The target is the Fusarium azaphilone pigments biosynthesis cluster protein L N-terminal domain-containing protein.

Target sequence: MDGLSVAASCIAVIQAADQTYKIISQFVRDCKEAKSDLGAVSQELSTLTKILTQLKDIVPDGGGFADSELTNNTKRDIRDIISSCSVVAREIEDVLSGHEGRLAALSWATRGKRKVATSKVLLETNRRALSLAVDTITIATA

Starting minibinder: MSRRRRRRLRRYLFFRFRAFRHVVLKGTFYVLFGGDDDDLREAARAMDELEREFRREARRRRD

Folding the sequences together gives this model.
Amino acid sequence: MDGLSVAASCIAVIQAADQTYKIISQFVRDCKEAKSDLGAVSQELSTLTKILTQLKDIVPDGGGFADSELTNNTKRDIRDIISSCSVVAREIEDVLSGHEGRLAALSWATRGKRKVATSKVLLETNRRALSLAVDTITIATA
Amino acid sequence: MSRRRRRRLRRYLFFRFRAFRHVVLKGTFYVLFGGDDDDLREAARAMDELEREFRREARRRRD
């Protein structure tokens, strides 16, 4: 079930965040009223990418440590949080994709703004959780 | 810090991190399937409180 390493999961989300950033940029061209809200999401995605890069570098792919059972459980918890980031990025992409011109404004007014606001809260929460994971690993390996 | 104290700190912080994971997964469910805005705000407040407890405990046990 959990086939991806933490590093592979980080890379996958970094790629998803880049895709979502491009979709946001395209959407804002057709719906200027969304610029502020989606700009905030883009900033969260950028910060998340930086944290995921740090996390990728400090969590080993192999697991042969003396207390590996505790380490494996922690890796699984971290992967679950990383997976949440991927889900949220895909939800943002889905709500924004395929709309041009007046359809972008309609999509934003009916569904986009609320979904994005909810997704932004979760992205921020996930960013904070992953920052804590980096801090915890740093303490544990000190 | 002694190796024994470092090991105890690590174990405690990772145990607390499981609670953080559960709140994140609950928030993911609300994003996917919708929910009441009040429920989302409650989850966000719970996350804030948990983060503050986590960071306070990390500082206390490190010192």
């Amino acid at each position: 079930m959990d086939g991806l390493s933490v590093a592979a999961s980080c890379i996958a989300v970094i790629q998803a965040a880049d895709q979502t950033y491009k979709i946001i940029s395209q959407f804002v061209r057709d719906c200027k009223e969304a610029k502020s809200d989606l700009g905030a999401v883009s900033q969260e995605l950028s910060t998340l990418t930086k944290i995921l890069t740090q996390l990728k570098d400090i969590v080993p792919d192999g697991g042969g440590f003396a207390d590996s059972e505790l380490t494996n459980n922690t890796k699984r918890d971290i992967r679950d949080i990383i997976s949440s980031c991927s889900v949220v990025a895909r939800e943002i992409e889905d709500v924004l994709s395929g709309h041009e011109g007046r359809l972008a404004a309609l999509s934003w007014a009916t569904r986009g703004k609320r979904k994005v606001a909810t997704s932004k809260v979760l992205l921020e929460t996930n960013r904070r959780a992953l920052s804590l994971a980096v801090d915890t690993i740093t303490i544990a390996t000190a | 810090m002694s190796r024994r104290r470092r090991r105890r700190l690590r174990r405690y912080l990772f145990f607390r991190f499981r609670a953080f994971r559960h709140v994140v997964l609950k928030g993911t469910f609300y994003v996917l399937f919708g929910g009441d805005d009040d429920d989302l705000r409650e989850a966000a407040r719970a996350m804030d409180e948990l983060e503050r407890e986590f960071r306070r405990e990390a500082r206390r046990r490190r010192d």

All structures and binding changes here are computed predictions, not measurements.

The first variant combines L25F and E51D. Binder Leu25, in helix 1, grazes target Asp80, while Glu51, in helix 2, lies against target Leu132 and forms a salt bridge with Arg128. The pair is likely detrimental to binding relative to the running best, here the starting design. No reliable pose emerges. The shorter aspartate may fall short of Arg128, though either change could be responsible.

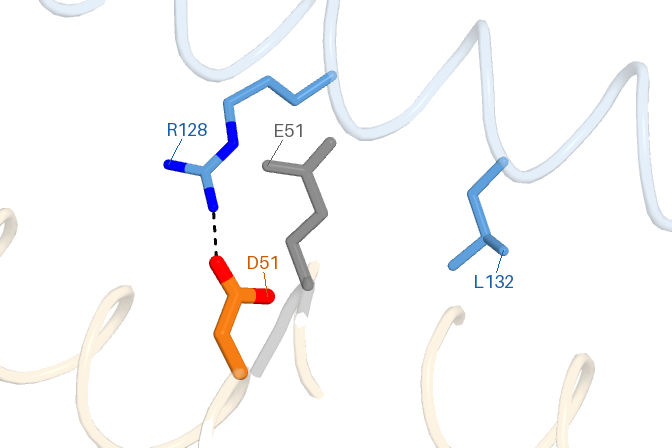
E51D near target Arg128 and Leu132, with the old side chain gray, the new one orange and target residues blue. These views use one predicted model apiece and draw its polar contacts as dashes; only those that persist from model to model count as bonds in the text.

Next come V24L and D37Y. Binder Val24 rests on target Ile81, and Asp37 pairs with target Arg114. The prediction is a large regression from the running best. The binder cannot be placed with confidence; leucine may crowd a snug site, and tyrosine gives up the negative charge.

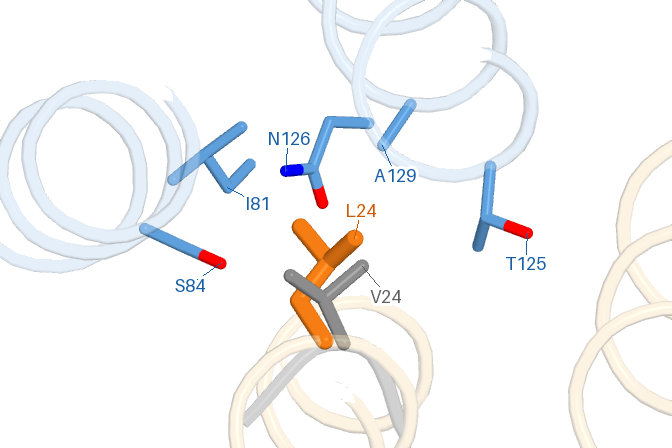
V24L among target Ile81, Ser84, Thr125, Asn126 and Ala129.

D48K and E51W replace two helix 2 residues that both form salt bridges with target Arg128. In their presence, predicted binding appears greatly diminished. The pose is uncertain, but removing both acids and putting a positive charge near the arginine is a plausible cause.

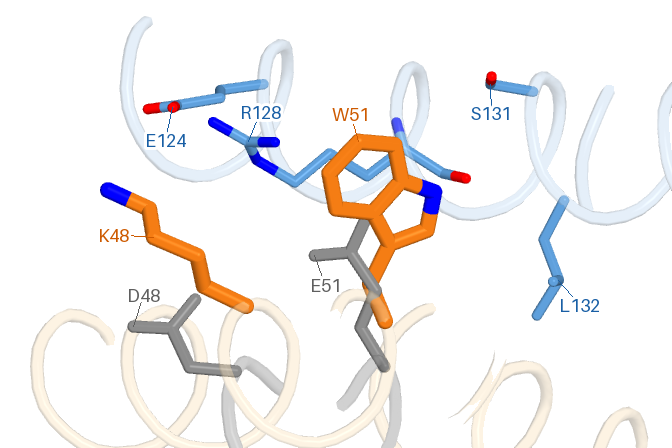
D48K and E51W near target Glu124, Arg128, Ser131 and Leu132.

R10F and F20L both lie in helix 1, where Arg10 pairs with target Asp67 and touches Ala140, and Phe20 covers target Ala129. Binding-wise, this variant is predicted to be improved. Phe10 meets target Leu70, Thr136, Ile137 and Ala140, while Leu20 keeps Ala129. Burying a ring on this largely nonpolar patch may outweigh the lost salt bridge, although neither change is tested alone. Both are carried forward.

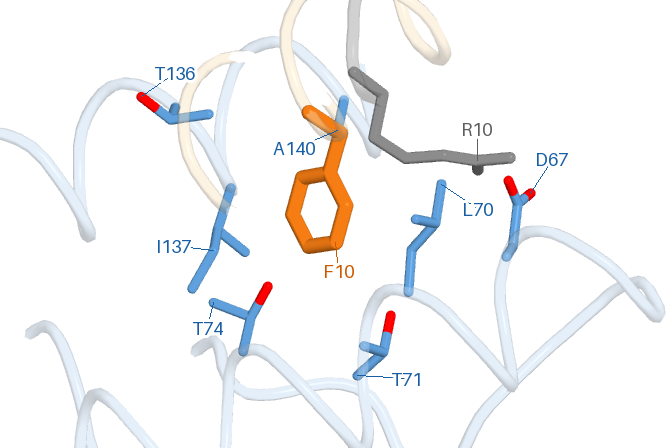
R10F with target Asp67, Leu70, Thr136, Ile137 and Ala140.

L32Y and L40W enlarge two binder leucines: Leu32 touches target Val87, and Leu40 touches target Thr118 and Leu122. Together they are likely very detrimental to binding. No dependable pose results, perhaps because one or both rings are too bulky for this end of the interface.

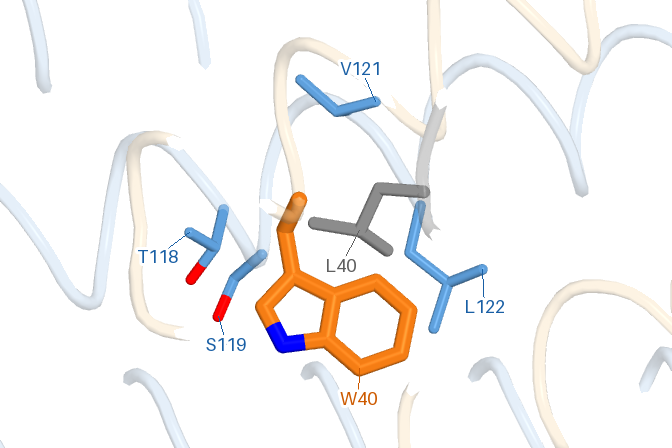
L40W, overlaid on the earlier pose, beside target Thr118, Val121 and Leu122.

R16F changes a helix 1 arginine that has no consistent contact with the target. The computed result is a large improvement on the running best. Phe16 settles on target Leu132 and Thr136, and the pose shifts, so that binder Leu9 and Leu13 take over Ala140 from Arg6 and Phe10. The ring probably buries nonpolar surface that the arginine left unused. R16F is kept.

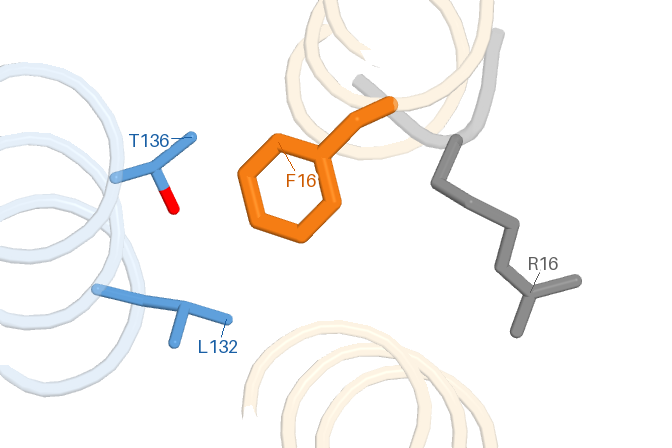
R16F beside target Leu132 and Thr136.

G27T and A44Q replace small residues, one in each binder helix. Gly27 only brushes target Leu122, and Ala44 hardly reaches target Arg128. With both changes, modelled binding appears enhanced. Thr27 contacts target Leu122 and Thr125, Gln44 hydrogen-bonds to Thr125 and Arg128, and binder Thr28 gains a hydrogen bond to target Ser84. Modest growth seems to fill gaps here, though the credit cannot be divided. Both join the running best.

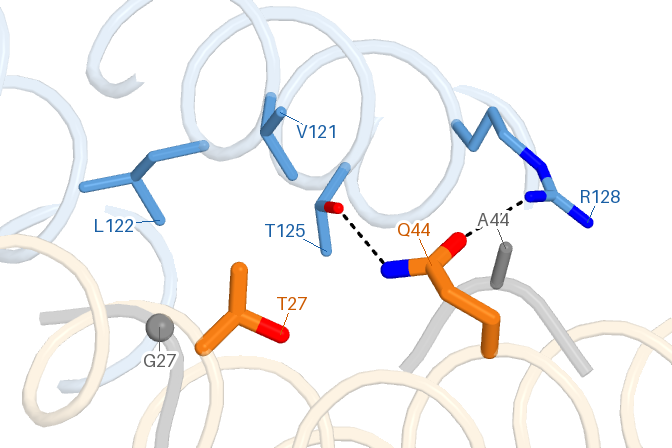
G27T and A44Q with target Val121, Leu122, Thr125 and Arg128.

R21M removes a helix 1 arginine that forms salt bridges with target Asp77 and Asp80 and lies along Ile81. The variant's expected binding is severely impaired, and its pose is unresolved. Methionine offers a long nonpolar chain but no charge, which suggests that pairing with the aspartates anchors the binder.

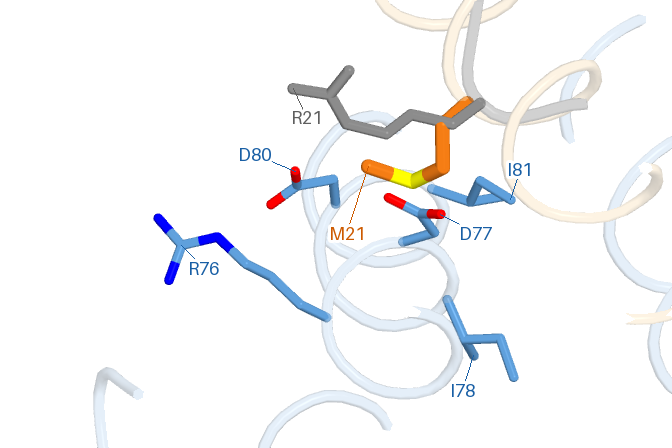
R21M, overlaid on the earlier pose, near target Asp77, Asp80 and Ile81.

F54W enlarges a helix 2 ring that sits against target Leu132, Asp135, Thr136 and Ile139. It is likely detrimental relative to the running best. Trp54 keeps much the same neighbors and hydrogen-bonds to Thr136, so the contacts do not explain the loss.

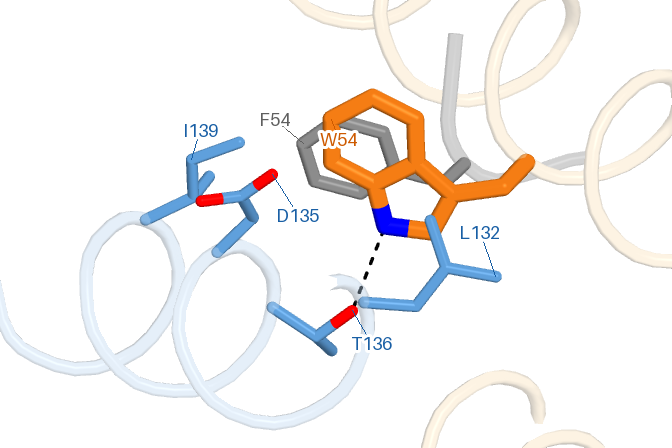
F54W with target Leu132, Asp135, Thr136 and Ile139.

R18H and E57L are tried together. Binder Arg18 forms a salt bridge with target Asp77, and Glu57 leans on target Ile139. The prediction is a regression from the running best. His18 makes only a backbone hydrogen bond with Asp77, and Leu57 has no lasting target contact. Either loss could account for the decline.

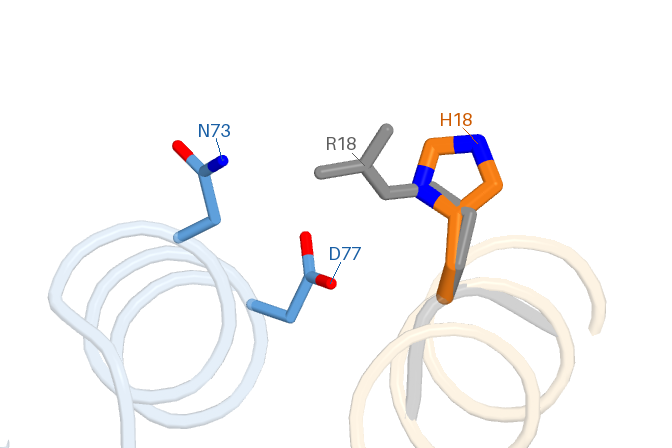
R18H near target Asn73 and Asp77.

F14L alters a helix 1 residue that now only skims target Asn73 and Thr74. In its presence, predicted binding appears essentially unaffected. Leu14 is similarly marginal, grazing Thr71 and Thr74, so the ring probably contributes little in this pose. The running best retains Phe14.

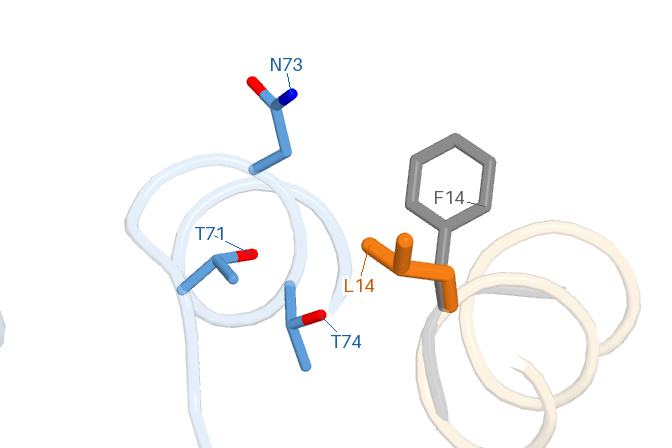
F14L near target Thr71, Asn73 and Thr74.

T28R is paired with F54W. Binder Thr28 hydrogen-bonds to target Ser84 and touches Val87 and Leu122, while Phe54 covers the target patch around Leu132 and Ile139. Modelled binding is impaired. Arg28 stays against all three neighbors without the hydrogen bond, and Trp54 again bonds to Thr136. Since F54W alone gives a similar decline, it may be the whole cause.

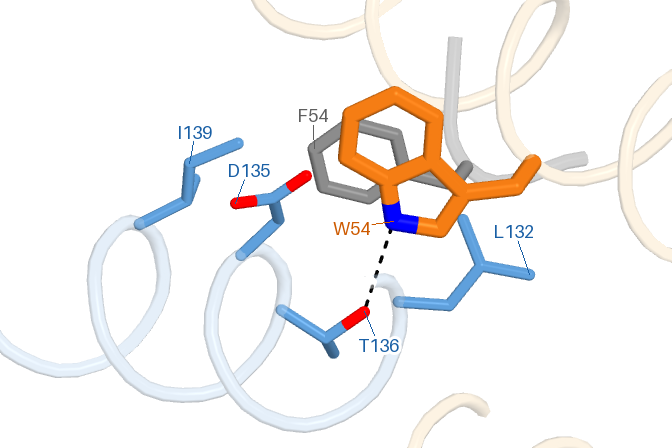
F54W beside target Leu132, Asp135, Thr136 and Ile139.

L20A trims a helix 1 leucine that spans target Ile81 and Ala129. It is likely very detrimental to binding. Ala20 reaches only Ala129, binder Phe16 loses target Thr136, and Leu9 and Leu13 leave target Ala140. The loss may reflect this wider rearrangement of helix 1 rather than side-chain size alone.

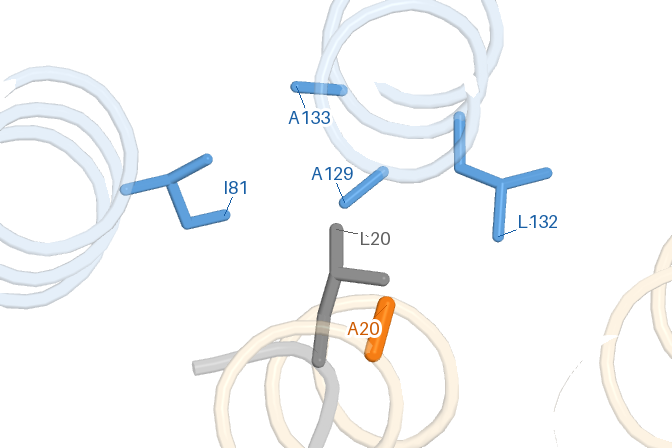
L20A among target Ile81, Ala129, Leu132 and Ala133.

L20S and T28R change the binder leucine on target Ile81 and Ala129 and the threonine bonded to target Ser84. The computed result is no real change from the running best, which stays in place. Ser20 touches only Ala129, but the pose shifts: Arg28 forms a salt bridge with target Glu91, and binder Phe10 returns to target Thr136, Ile137 and Ala140. These gains may offset the smaller side chain, so leucine at 20 is not indispensable in every setting.

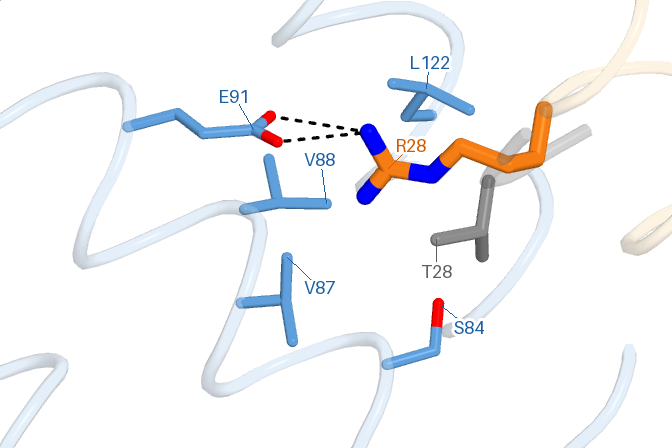
T28R with target Ser84, Val87, Glu91 and Leu122.

T27R lengthens the binder residue lying on target Leu122 and Thr125. With it, predicted binding appears sharply diminished. Arg27 keeps both contacts and hydrogen-bonds to Thr125, but binder Thr28 loses target Ser84 and Leu122, and Val31 loses target Thr118. The long, charged side chain probably pries its neighbors away where a compact threonine fits.

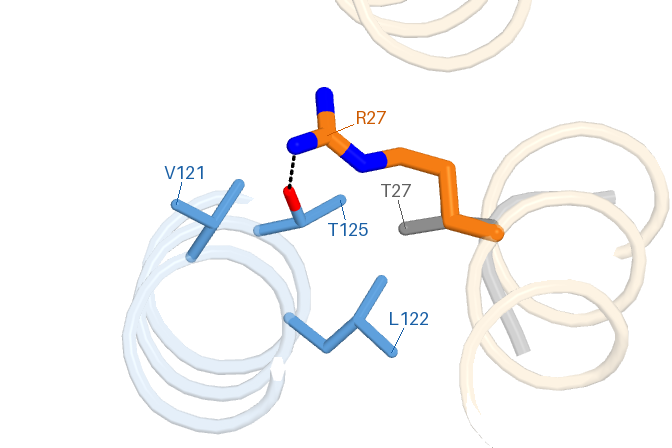
T27R beside target Val121, Leu122 and Thr125.

R5N accompanies T28R. Binder Arg5 has no regular target partner, whereas Thr28 meets target Ser84, Val87 and Leu122. Expected binding is about unchanged, and neither change is kept. Asn5 also stays clear of the target, and Arg28 holds Val87 and Leu122 without Ser84, suggesting that this hydrogen bond is dispensable.

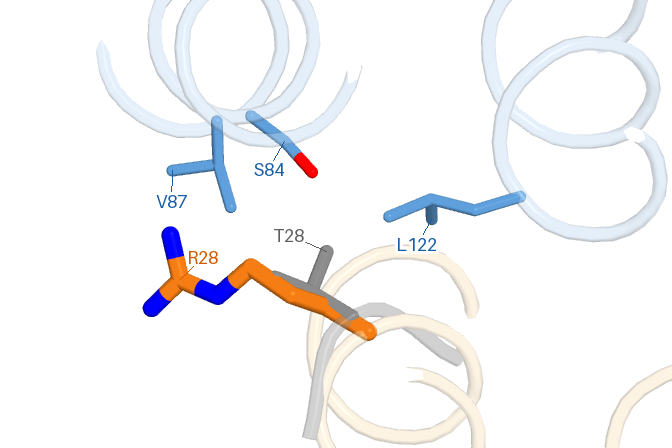
T28R near target Ser84, Val87 and Leu122.

M1V is combined with F54W. Binder Met1, in the terminal loop, makes no steady contact, and Phe54 rests on target Leu132, Asp135, Thr136 and Ile139. The pair is likely detrimental to binding. Val1 remains off the interface, while Trp54 keeps all four neighbors and adds its Thr136 hydrogen bond. Tryptophan is again the probable cause, for reasons the contacts do not reveal.

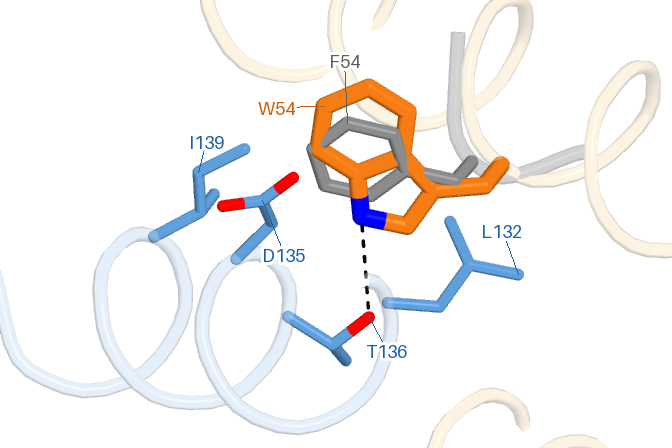
F54W among target Leu132, Asp135, Thr136 and Ile139.

The best design overall carries R10F, R16F, F20L, G27T and A44Q. It has a confidently modelled interface and is predicted to bind far better than the start.

Final sequence: MSRRRRRRLFRYLFFFFRALRHVVLKTTFYVLFGGDDDDLREAQRAMDELEREFRREARRRRD

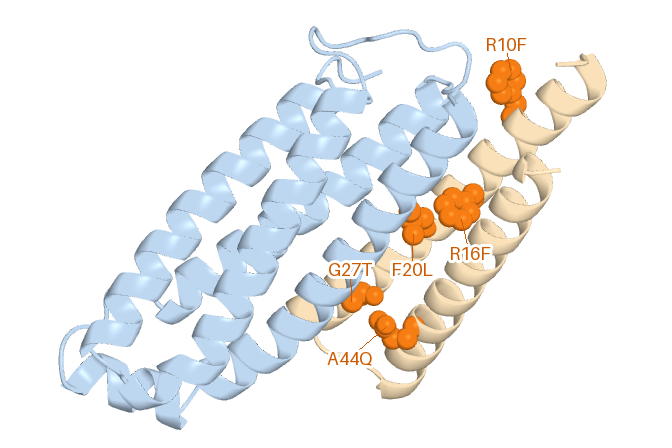
The final complex, with the target pale blue, the binder pale orange and the side chains that differ from the start as orange spheres.

Against this target, the predictions favor a nonpolar binder face flanked by matched charges. Phe16 on target Leu132 and Thr136 gives the clearest gain, beside binder Phe17 on target Ile78, Ala133 and Ile137. Leucine suits position 20, over target Ile81 and Ala129, and phenylalanine suits 54. Target Asp77 and Asp80 favor arginine at binder 21 and probably 18, while target Arg128 appears to favor acids at 48 and 51. Near target Thr125, the favored pairing is a compact threonine at 27 with a hydrogen-bonding glutamine at 44.

The predictions argue against removing the charge at 21, and against alanine at 20, arginine at 27 or tryptophan at 54. Extra bulk at 24, 32 and 40 also looks risky, though it is tested only in paired changes. Binder positions 5, 14 and 28 appear more tolerant, and an added hydrogen bond does not by itself improve predicted binding.